How can a binder grip a surface that mixes greasy side chains, exposed backbone and charges of both signs? Covering hydrocarbon is usually rewarding, but buried polar groups need partners to replace the water they lose. The target here is a Bacteroidales maltose/galactoside acetyltransferase domain-containing protein, and the binder is a nanobody.

Target: MERKQMINELIIFSMRIKSYLFRHLNKLKFILLGVKLGKKPLIYNKVYLKVGRNSSIIIGDNFVFTSGNAVNPLCRNLYGCIATMPNARIQIGNNVGLSSTCIWAYKSIIIGNHVLIGGDVMLIDSDAHSLNSWDRRNSERDRENRKSEGIVIGNDVLIGTKSIILKGVHIGDRVIVGAGSVVTQDVENDCIVAGNPAKVIRKI

Starting nanobody: QVQLQESGGGLVQAGGSLRLSCAASGSISSKSAMGWYRQAPGKQREFVAISLGSGALLAGSVKGRFTISRDNAKNTVYLQMNSLEPEDTAVYYCNVLTKKDDYWGQGTQVTVSA

This is the structural model for those sequences.
Amino acid sequence: MERKQMINELIIFSMRIKSYLFRHLNKLKFILLGVKLGKKPLIYNKVYLKVGRNSSIIIGDNFVFTSGNAVNPLCRNLYGCIATMPNARIQIGNNVGLSSTCIWAYKSIIIGNHVLIGGDVMLIDSDAHSLNSWDRRNSERDRENRKSEGIVIGNDVLIGTKSIILKGVHIGDRVIVGAGSVVTQDVENDCIVAGNPAKVIRKI
Amino acid sequence: QVQLQESGGGLVQAGGSLRLSCAASGSISSKSAMGWYRQAPGKQREFVAISLGSGALLAGSVKGRFTISRDNAKNTVYLQMNSLEPEDTAVYYCNVLTKKDDYWGQGTQVTVSA
Repeated sequence: MERKQMINELIIFSMRIKSYLFRHLNKLKFILLGVKLGKKPLIYNKVYLKVGRNSSIIIGDNFVFTSGNAVNPLCRNLYGCIATMPNARIQIGNNVGLSSTCIWAYKSIIIGNHVLIGGDVMLIDSDAHSLNSWDRRNSERDRENRKSEGIVIGNDVLIGTKSIILKGVHIGDRVIVGAGSVVTQDVENDCIVAGNPAKVIRKI
Repeated sequence: QVQLQESGGGLVQAGGSLRLSCAASGSISSKSAMGWYRQAPGKQREFVAISLGSGALLAGSVKGRFTISRDNAKNTVYLQMNSLEPEDTAVYYCNVLTKKDDYWGQGTQVTVSA
């Protein structure tokens, strides 16, 4: 056995041990913070989890979340994050895969079944700030006047790396979002969209 | 403004079946999520099932026993509950998520006797 092959096998073995430990620690962390987690979750490496008061996070079966440290190459050095503001809801179906994804719900973000989300995608259902410049000069008015509208992502959706899904967007079933897109409007079933703002490129 | 009307609750013996219906008044998108939650006395409201597009998600405790279906032409979601157990006893609430807000029905009582 060549020295190169032996070193490679030791590296792979070390990675398997680390993966095993993280998967168990992440599962425990999610449960302890009140996330309803389905069967066979695989949550790799460090992920940020922030659960607001009176909020809920529900995740279906066979959830895969890769995060940071190039766990896959598109994770790069960015850790994934799932966060709810008070009274918010995140609901993720079965067989969903995330890669250093940021999901920040002010109201609600719902993801269907068999959804794959590429590296460094952001889902945020709020402007986070008022669109009125005078409101933004006062922290209370800014907070009171920011707009939030729920996001819905259908089934069998593929979201390309570095895309941003903005408030109020409803994406239908079997949609493909091209990498680097900013989705600002609803997308009908069976479409490919891309760009900023994302537009329909073709129907499938 | 959306109003939700649930129906189909009642008393049933363990092993029995019930079908809940929830009709939404007003305009809702076919891409809106429609679903069911339940609340037993002294417990927090918990997720049961949601219909989204052509797919569904069910809570682990009801998977295999409950099914959810939807008639978009009637703006109605159905929960078929089979093999009912006493632990399924609760008030069942319809939920519709629109872009602007969540809407909740008044609830329908389901009671499963041993």

All structures and binding effects are computed estimates that experiments would have to confirm. Numbering runs sequentially along each chain rather than by an antibody scheme. Mutations are always in the binder, and each round is compared with the reference, the best design so far.

## Round 1: CDR2 and CDR3

Problem: With L52I and L97F, is binding tightened or loosened?

Solution: Tightened, by the look of the prediction. Residue 52 shifts from target V152 and G154 to I110 and G112, keeping its backbone hydrogen bond to N155. F97 retains target S108 and I110 and also reaches R89. Either may improve the fit, and both enter the reference.

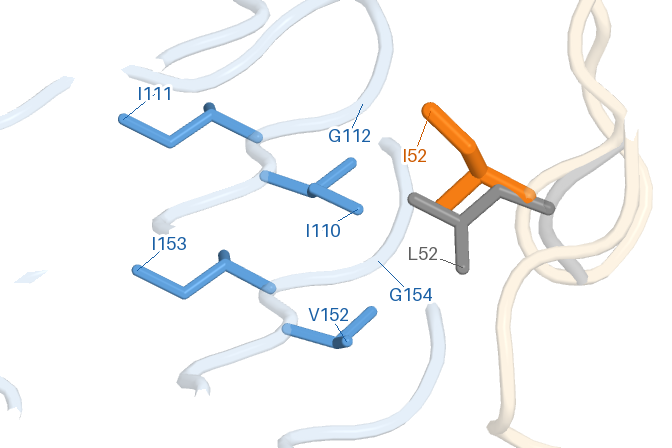
L52I near target I110, G112 and V152, with the old side chain gray, the new one orange and target residues blue. The close-ups each come from a single predicted structure, whose polar contacts are dashed; the text goes by what most predictions agree on, which may be fewer bonds.

## Round 2: Two lysines

Problem: Are K31D and K100R deleterious to binding?

Solution: Yes, strongly so in the model. In CDR1, D31 hydrogen-bonds to target H170 but gives up the salt bridge to E188 and brings negative charge near D186. R100 keeps the backbone bond to target K107, making charge reversal the likelier cause.

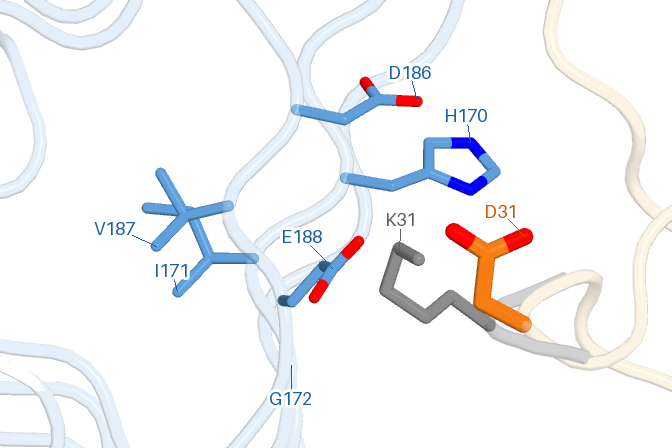
K31D beside target H170, D186 and E188.

## Round 3: Positions 31, 52 and 99

Problem: Are K31G, I52M and K99R likely to harm binding?

Solution: Yes, severe harm is predicted. The lysines had formed salt bridges with target E188 and D186, while I52 lay against I110. No reliable complex emerges, so the new contacts cannot be read or the blame assigned.

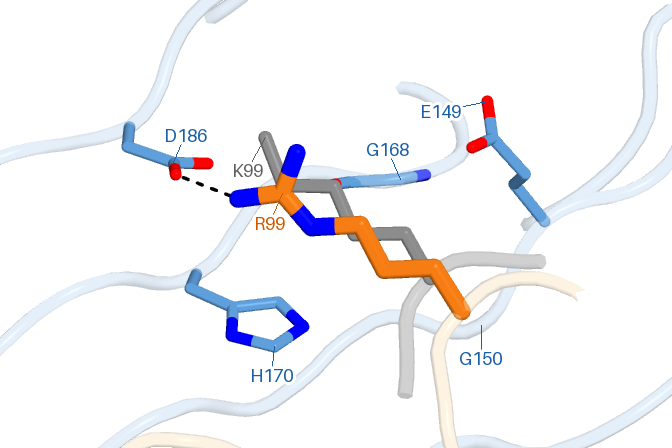
K99R with target G150, G168 and D186.

## Round 4: Positions 52, 53 and 99

Problem: Do I52L, G53E and K99T favour or disfavour binding?

Solution: They are computed to disfavour it heavily. L52 makes little contact, and E53 crowds the like charge of target D173. T99 preserves the backbone pairing with target G150 but loses the D186 salt bridge. Both electrostatic changes look costly.

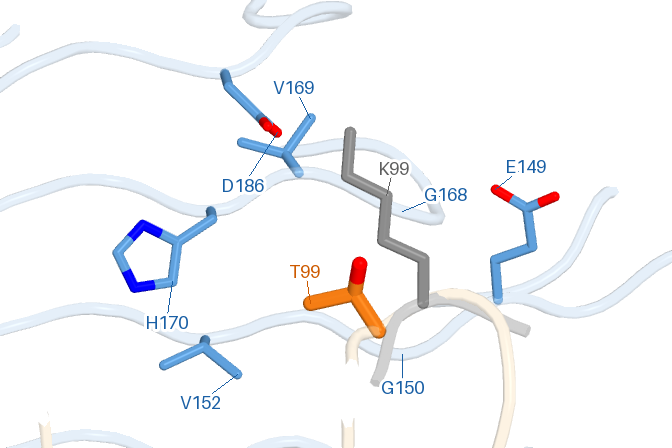
K99T among target G150, G168 and D186.

## Round 5: Within CDR3

Problem: Do N95Q and F97I make the binder stickier?

Solution: No, about equally sticky in the prediction. Q95 drops the hydrogen bond to target R89, while I97 still meets R89 and I110. Neither that bond nor the aromatic ring seems essential. The reference stays.

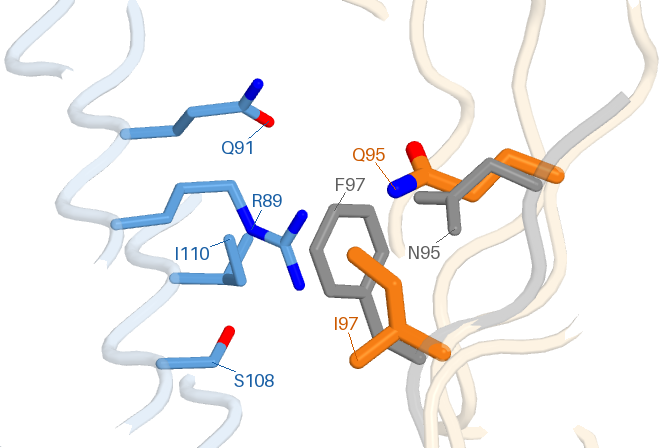
F97I and N95Q near target R89 and I110.

## Round 6: CDR1 and CDR3

Problem: With S32I, K99Y and K100R, is binding tightened or loosened?

Solution: Greatly loosened, the model suggests. Tyrosine cannot reproduce K99's salt bridge with target D186, whereas S32 had little contact to lose and K100 bonded through backbone. Without a trustworthy pose, that explanation remains tentative.

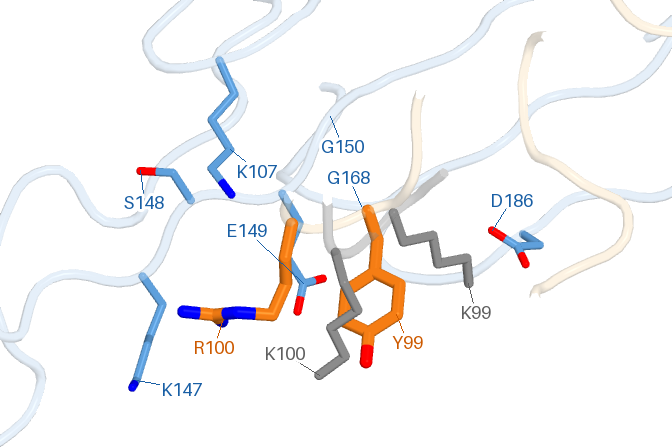
K99Y and K100R with target K107, G150 and D186.

## Round 7: Within CDR2

Problem: Are I52V and S54E deleterious to binding?

Solution: No, they are predicted to be advantageous. V52 keeps the backbone bond to target N155. E54 trades serine's side-chain hydrogen bond with target D173 for a salt bridge with R174, which plausibly outweighs repulsion from D173. Both join the reference.

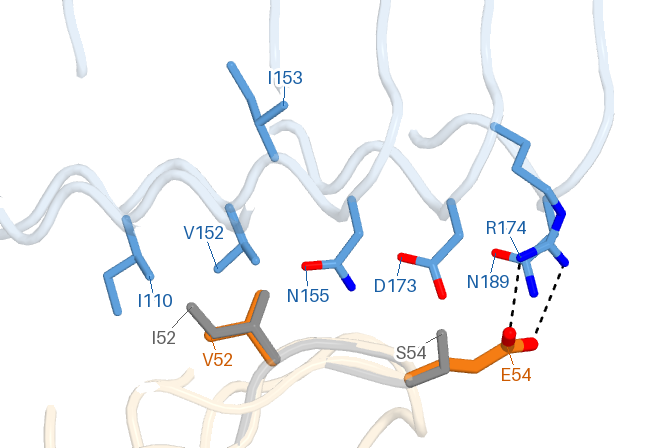
I52V and S54E near target N155, D173 and R174.

## Round 8: Positions 31 and 97

Problem: Are K31R and F97L likely to harm binding?

Solution: No, the expected effect is neutral. R31 bridges to target D186 as well as E188, and L97 still covers I110. Binder K99, however, loses its hold on target G150 and G168, perhaps cancelling any gain. Neither mutation is kept.

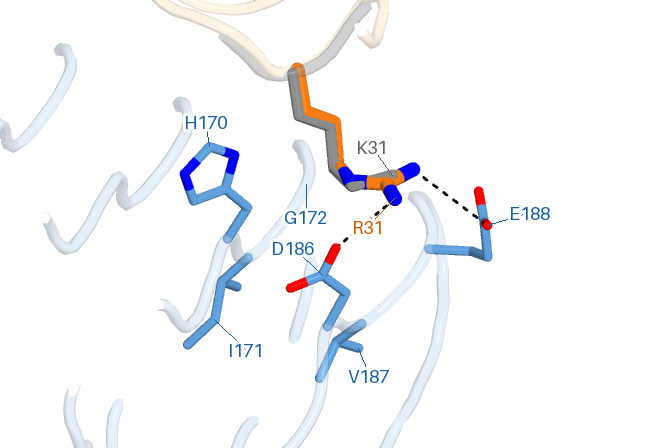
K31R beside target H170, D186 and E188.

## Round 9: Positions 50 and 56

Problem: Do I50V and A56S favour or disfavour binding?

Solution: They do neither, by computation. The shorter V50 leaves target I110 but stays against Q91. S56 keeps the bond to target N113, which uses backbone and so need not depend on alanine. The reference is unchanged.

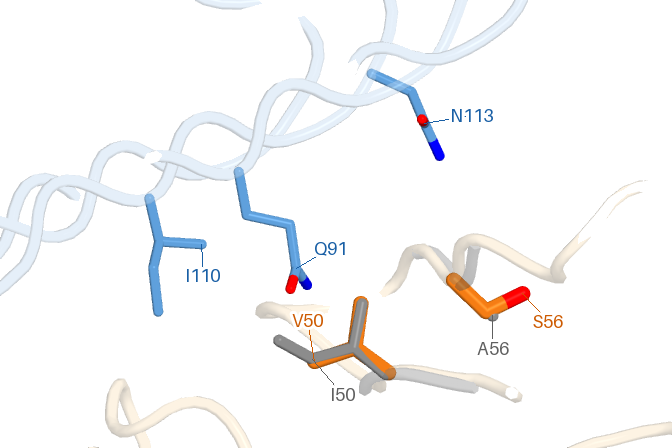
I50V and A56S with target Q91, I110 and N113.

## Round 10: Adjacent CDR2 residues

Problem: Do G55T and A56E make the binder stickier?

Solution: No, far less sticky in the model. T55 gains a hydrogen bond to target D173, but the backbone bonds from residue 56 to target N113 and from V52 to N155 disappear. Replacing flexible glycine and adding bulk may displace the loop.

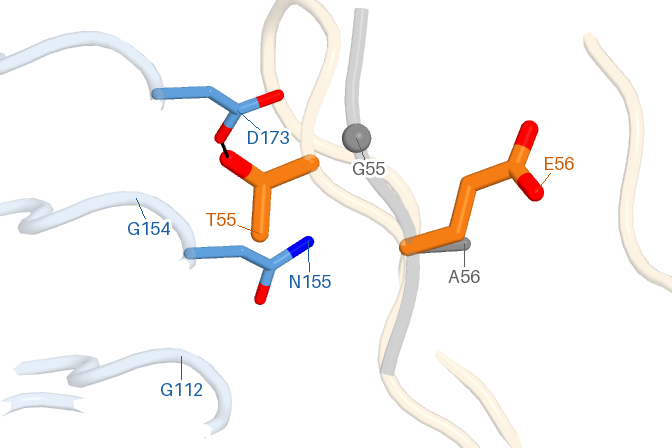
G55T and A56E near target G154, N155 and D173, with the old binder overlaid on the new pose.

## Round 11: Positions 32, 95 and 102

Problem: With S32H, N95D and D102E, is binding tightened or loosened?

Solution: Seemingly neither, as modelled. H32 settles against target H170, D95 finds no lasting partner, and E102 preserves the salt bridge with target R89. Either acid appears to serve at 102. The reference stands.

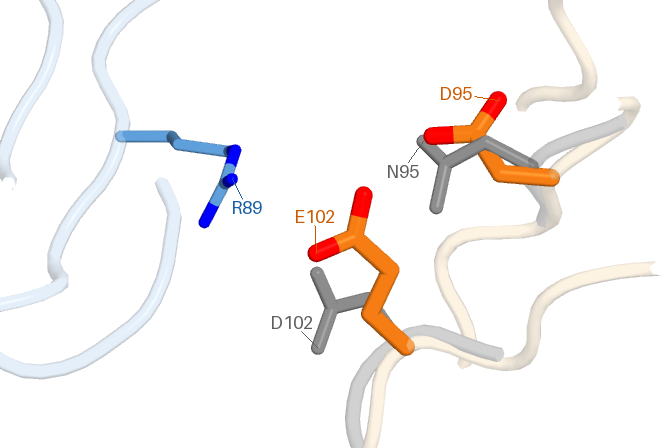
D102E and N95D around target R89.

## Round 12: Two amides

Problem: Are E54N and K99Q deleterious to binding?

Solution: Yes, a large loss is predicted. N54 forfeits the salt bridge with target R174. Q99 reduces the D186 salt bridge to a hydrogen bond and loses the backbone pairing with target G150. Neutral amides apparently cannot replace both charges.

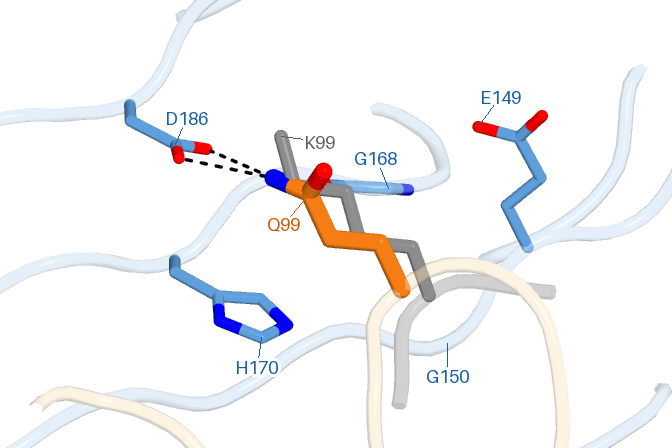
K99Q among target G150, G168 and D186.

## Round 13: Positions 50, 98 and 99

Problem: Are I50P, T98R and K99V likely to harm binding?

Solution: Yes, they are expected to be very harmful. Valine removes the charge facing target D186, proline may distort the backbone opposite Q91 and I110, and arginine adds bulk near G150. The binder cannot be placed with confidence, so these remain guesses.

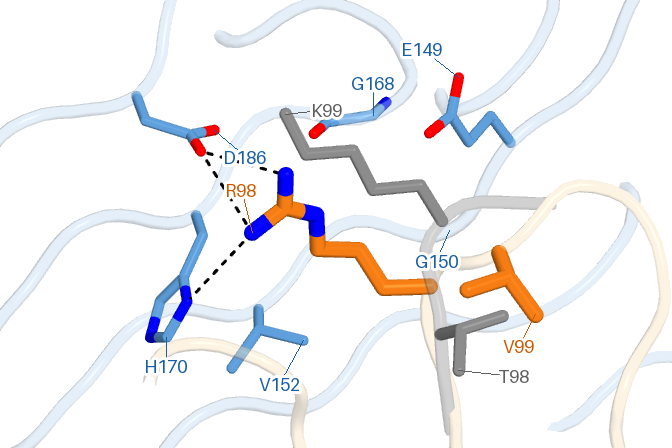
K99V and T98R with target G150, V152 and D186.

## Round 14: Three nonpolar positions

Problem: Do A33P, I50L and F97A favour or disfavour binding?

Solution: The prediction is that they favour it. P33 extends alanine's contact with target I110 to V152, L50 retains Q91 and I110, and A97 largely withdraws from R89 and I110. Proline may cover this hydrophobic patch better, though its effect is not isolated. All three enter the reference.

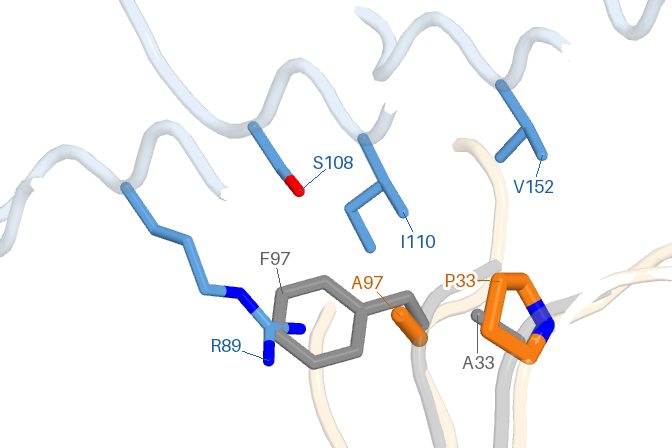
F97A and A33P near target R89, I110 and V152.

## Round 15: Two leucines

Problem: Do L50D and L57M make the binder stickier?

Solution: No, they are modelled as less sticky. D50 hydrogen-bonds to target Q91 but abandons I110, and M57 only grazes Q91 and G93, where leucine sat closely. Placing a charge beside a greasy patch probably contributes.

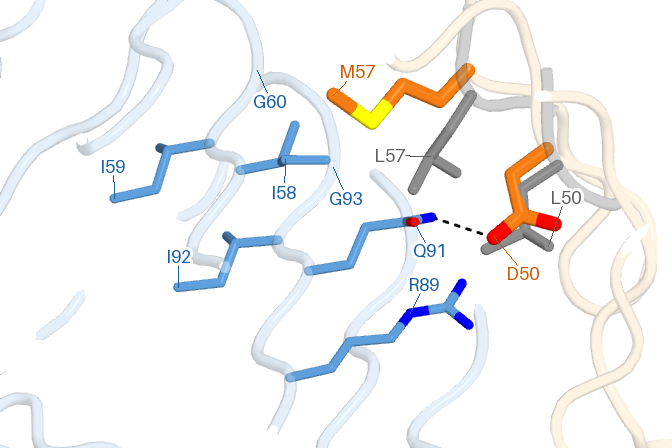
L57M and L50D with target I58, Q91 and G93.

## Round 16: Positions 32 and 57

Problem: With S32R and L57H, is binding tightened or loosened?

Solution: Seemingly neither, in the calculation. R32, like serine, hardly engages the target. H57 stays against target G93, reaches G60 and hydrogen-bonds to Q91, so a polar ring appears acceptable here. The reference is retained.

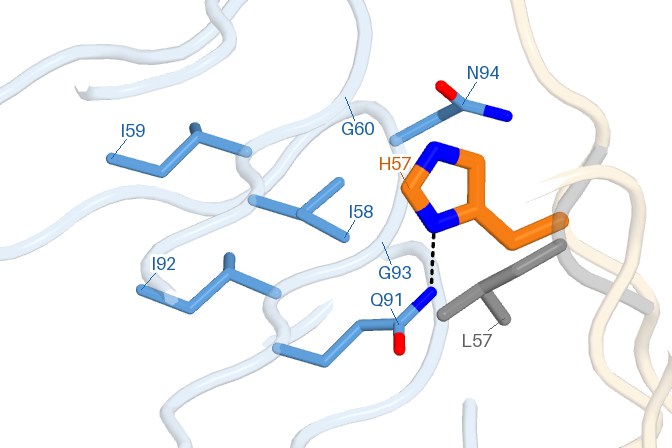
L57H beside target G60, Q91 and G93.

## Round 17: Positions 53 and 56

Problem: Are G53N and A56T deleterious to binding?

Solution: No, they are predicted to be neutral. Where glycine made little contact, N53 hydrogen-bonds to target H170, D173 and the I171 backbone. T56 keeps its backbone bond to target N113. Binder K31 and K99 lose some packing, possibly offsetting the gains, and neither mutation is kept.

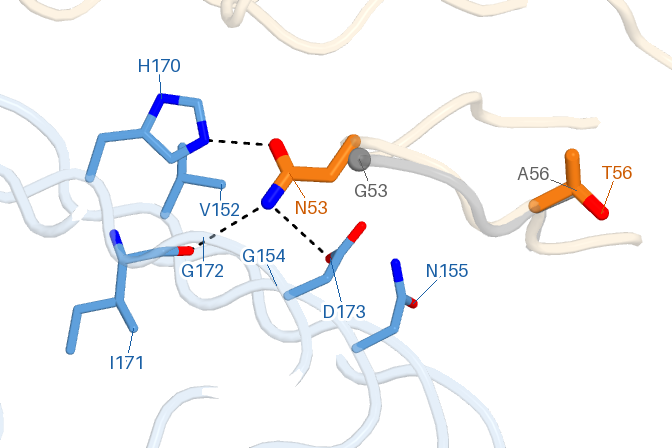
G53N and A56T near target H170, I171 and D173.

## What the target asks for

The best design comes from round 14. It carries A33P, I50L, L52V, S54E and L97A, and is predicted to bind far better than the start, with a confidently modelled interface.

Final nanobody: QVQLQESGGGLVQAGGSLRLSCAASGSISSKSPMGWYRQAPGKQREFVALSVGEGALLAGSVKGRFTISRDNAKNTVYLQMNSLEPEDTAVYYCNVATKKDDYWGQGTQVTVSA

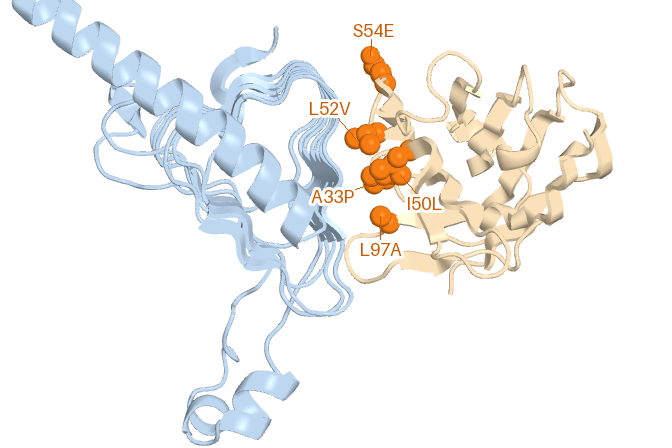
The final complex, with the target pale blue, the binder pale orange and side chains changed from the start as orange spheres.

The predictions favour matched charges around a nonpolar centre. Keep lysine at binder 99, facing target D186: every replacement, even arginine, accompanies a large predicted loss, although none is tested alone. Also favoured are lysine or arginine at 31 for target E188, glutamate at 54 for R174, and an acid at 102 for R89.

Over target I110, V152 and Q91, the preferred combination is proline at 33 with aliphatic residues at 50 and 52, while 97 tolerates anything tried from alanine to phenylalanine. Framework Y37, F47 and K63 also contact the target but remain untested.

Finally, the models favour preserving CDR2's backbone bonds to target N113, N155 and D173, with glycine at 55 and a small residue at 56. Avoid acids at 31, 50, 53 and 56, each found only in designs predicted to bind worse, and do not assume that an extra hydrogen bond brings a gain.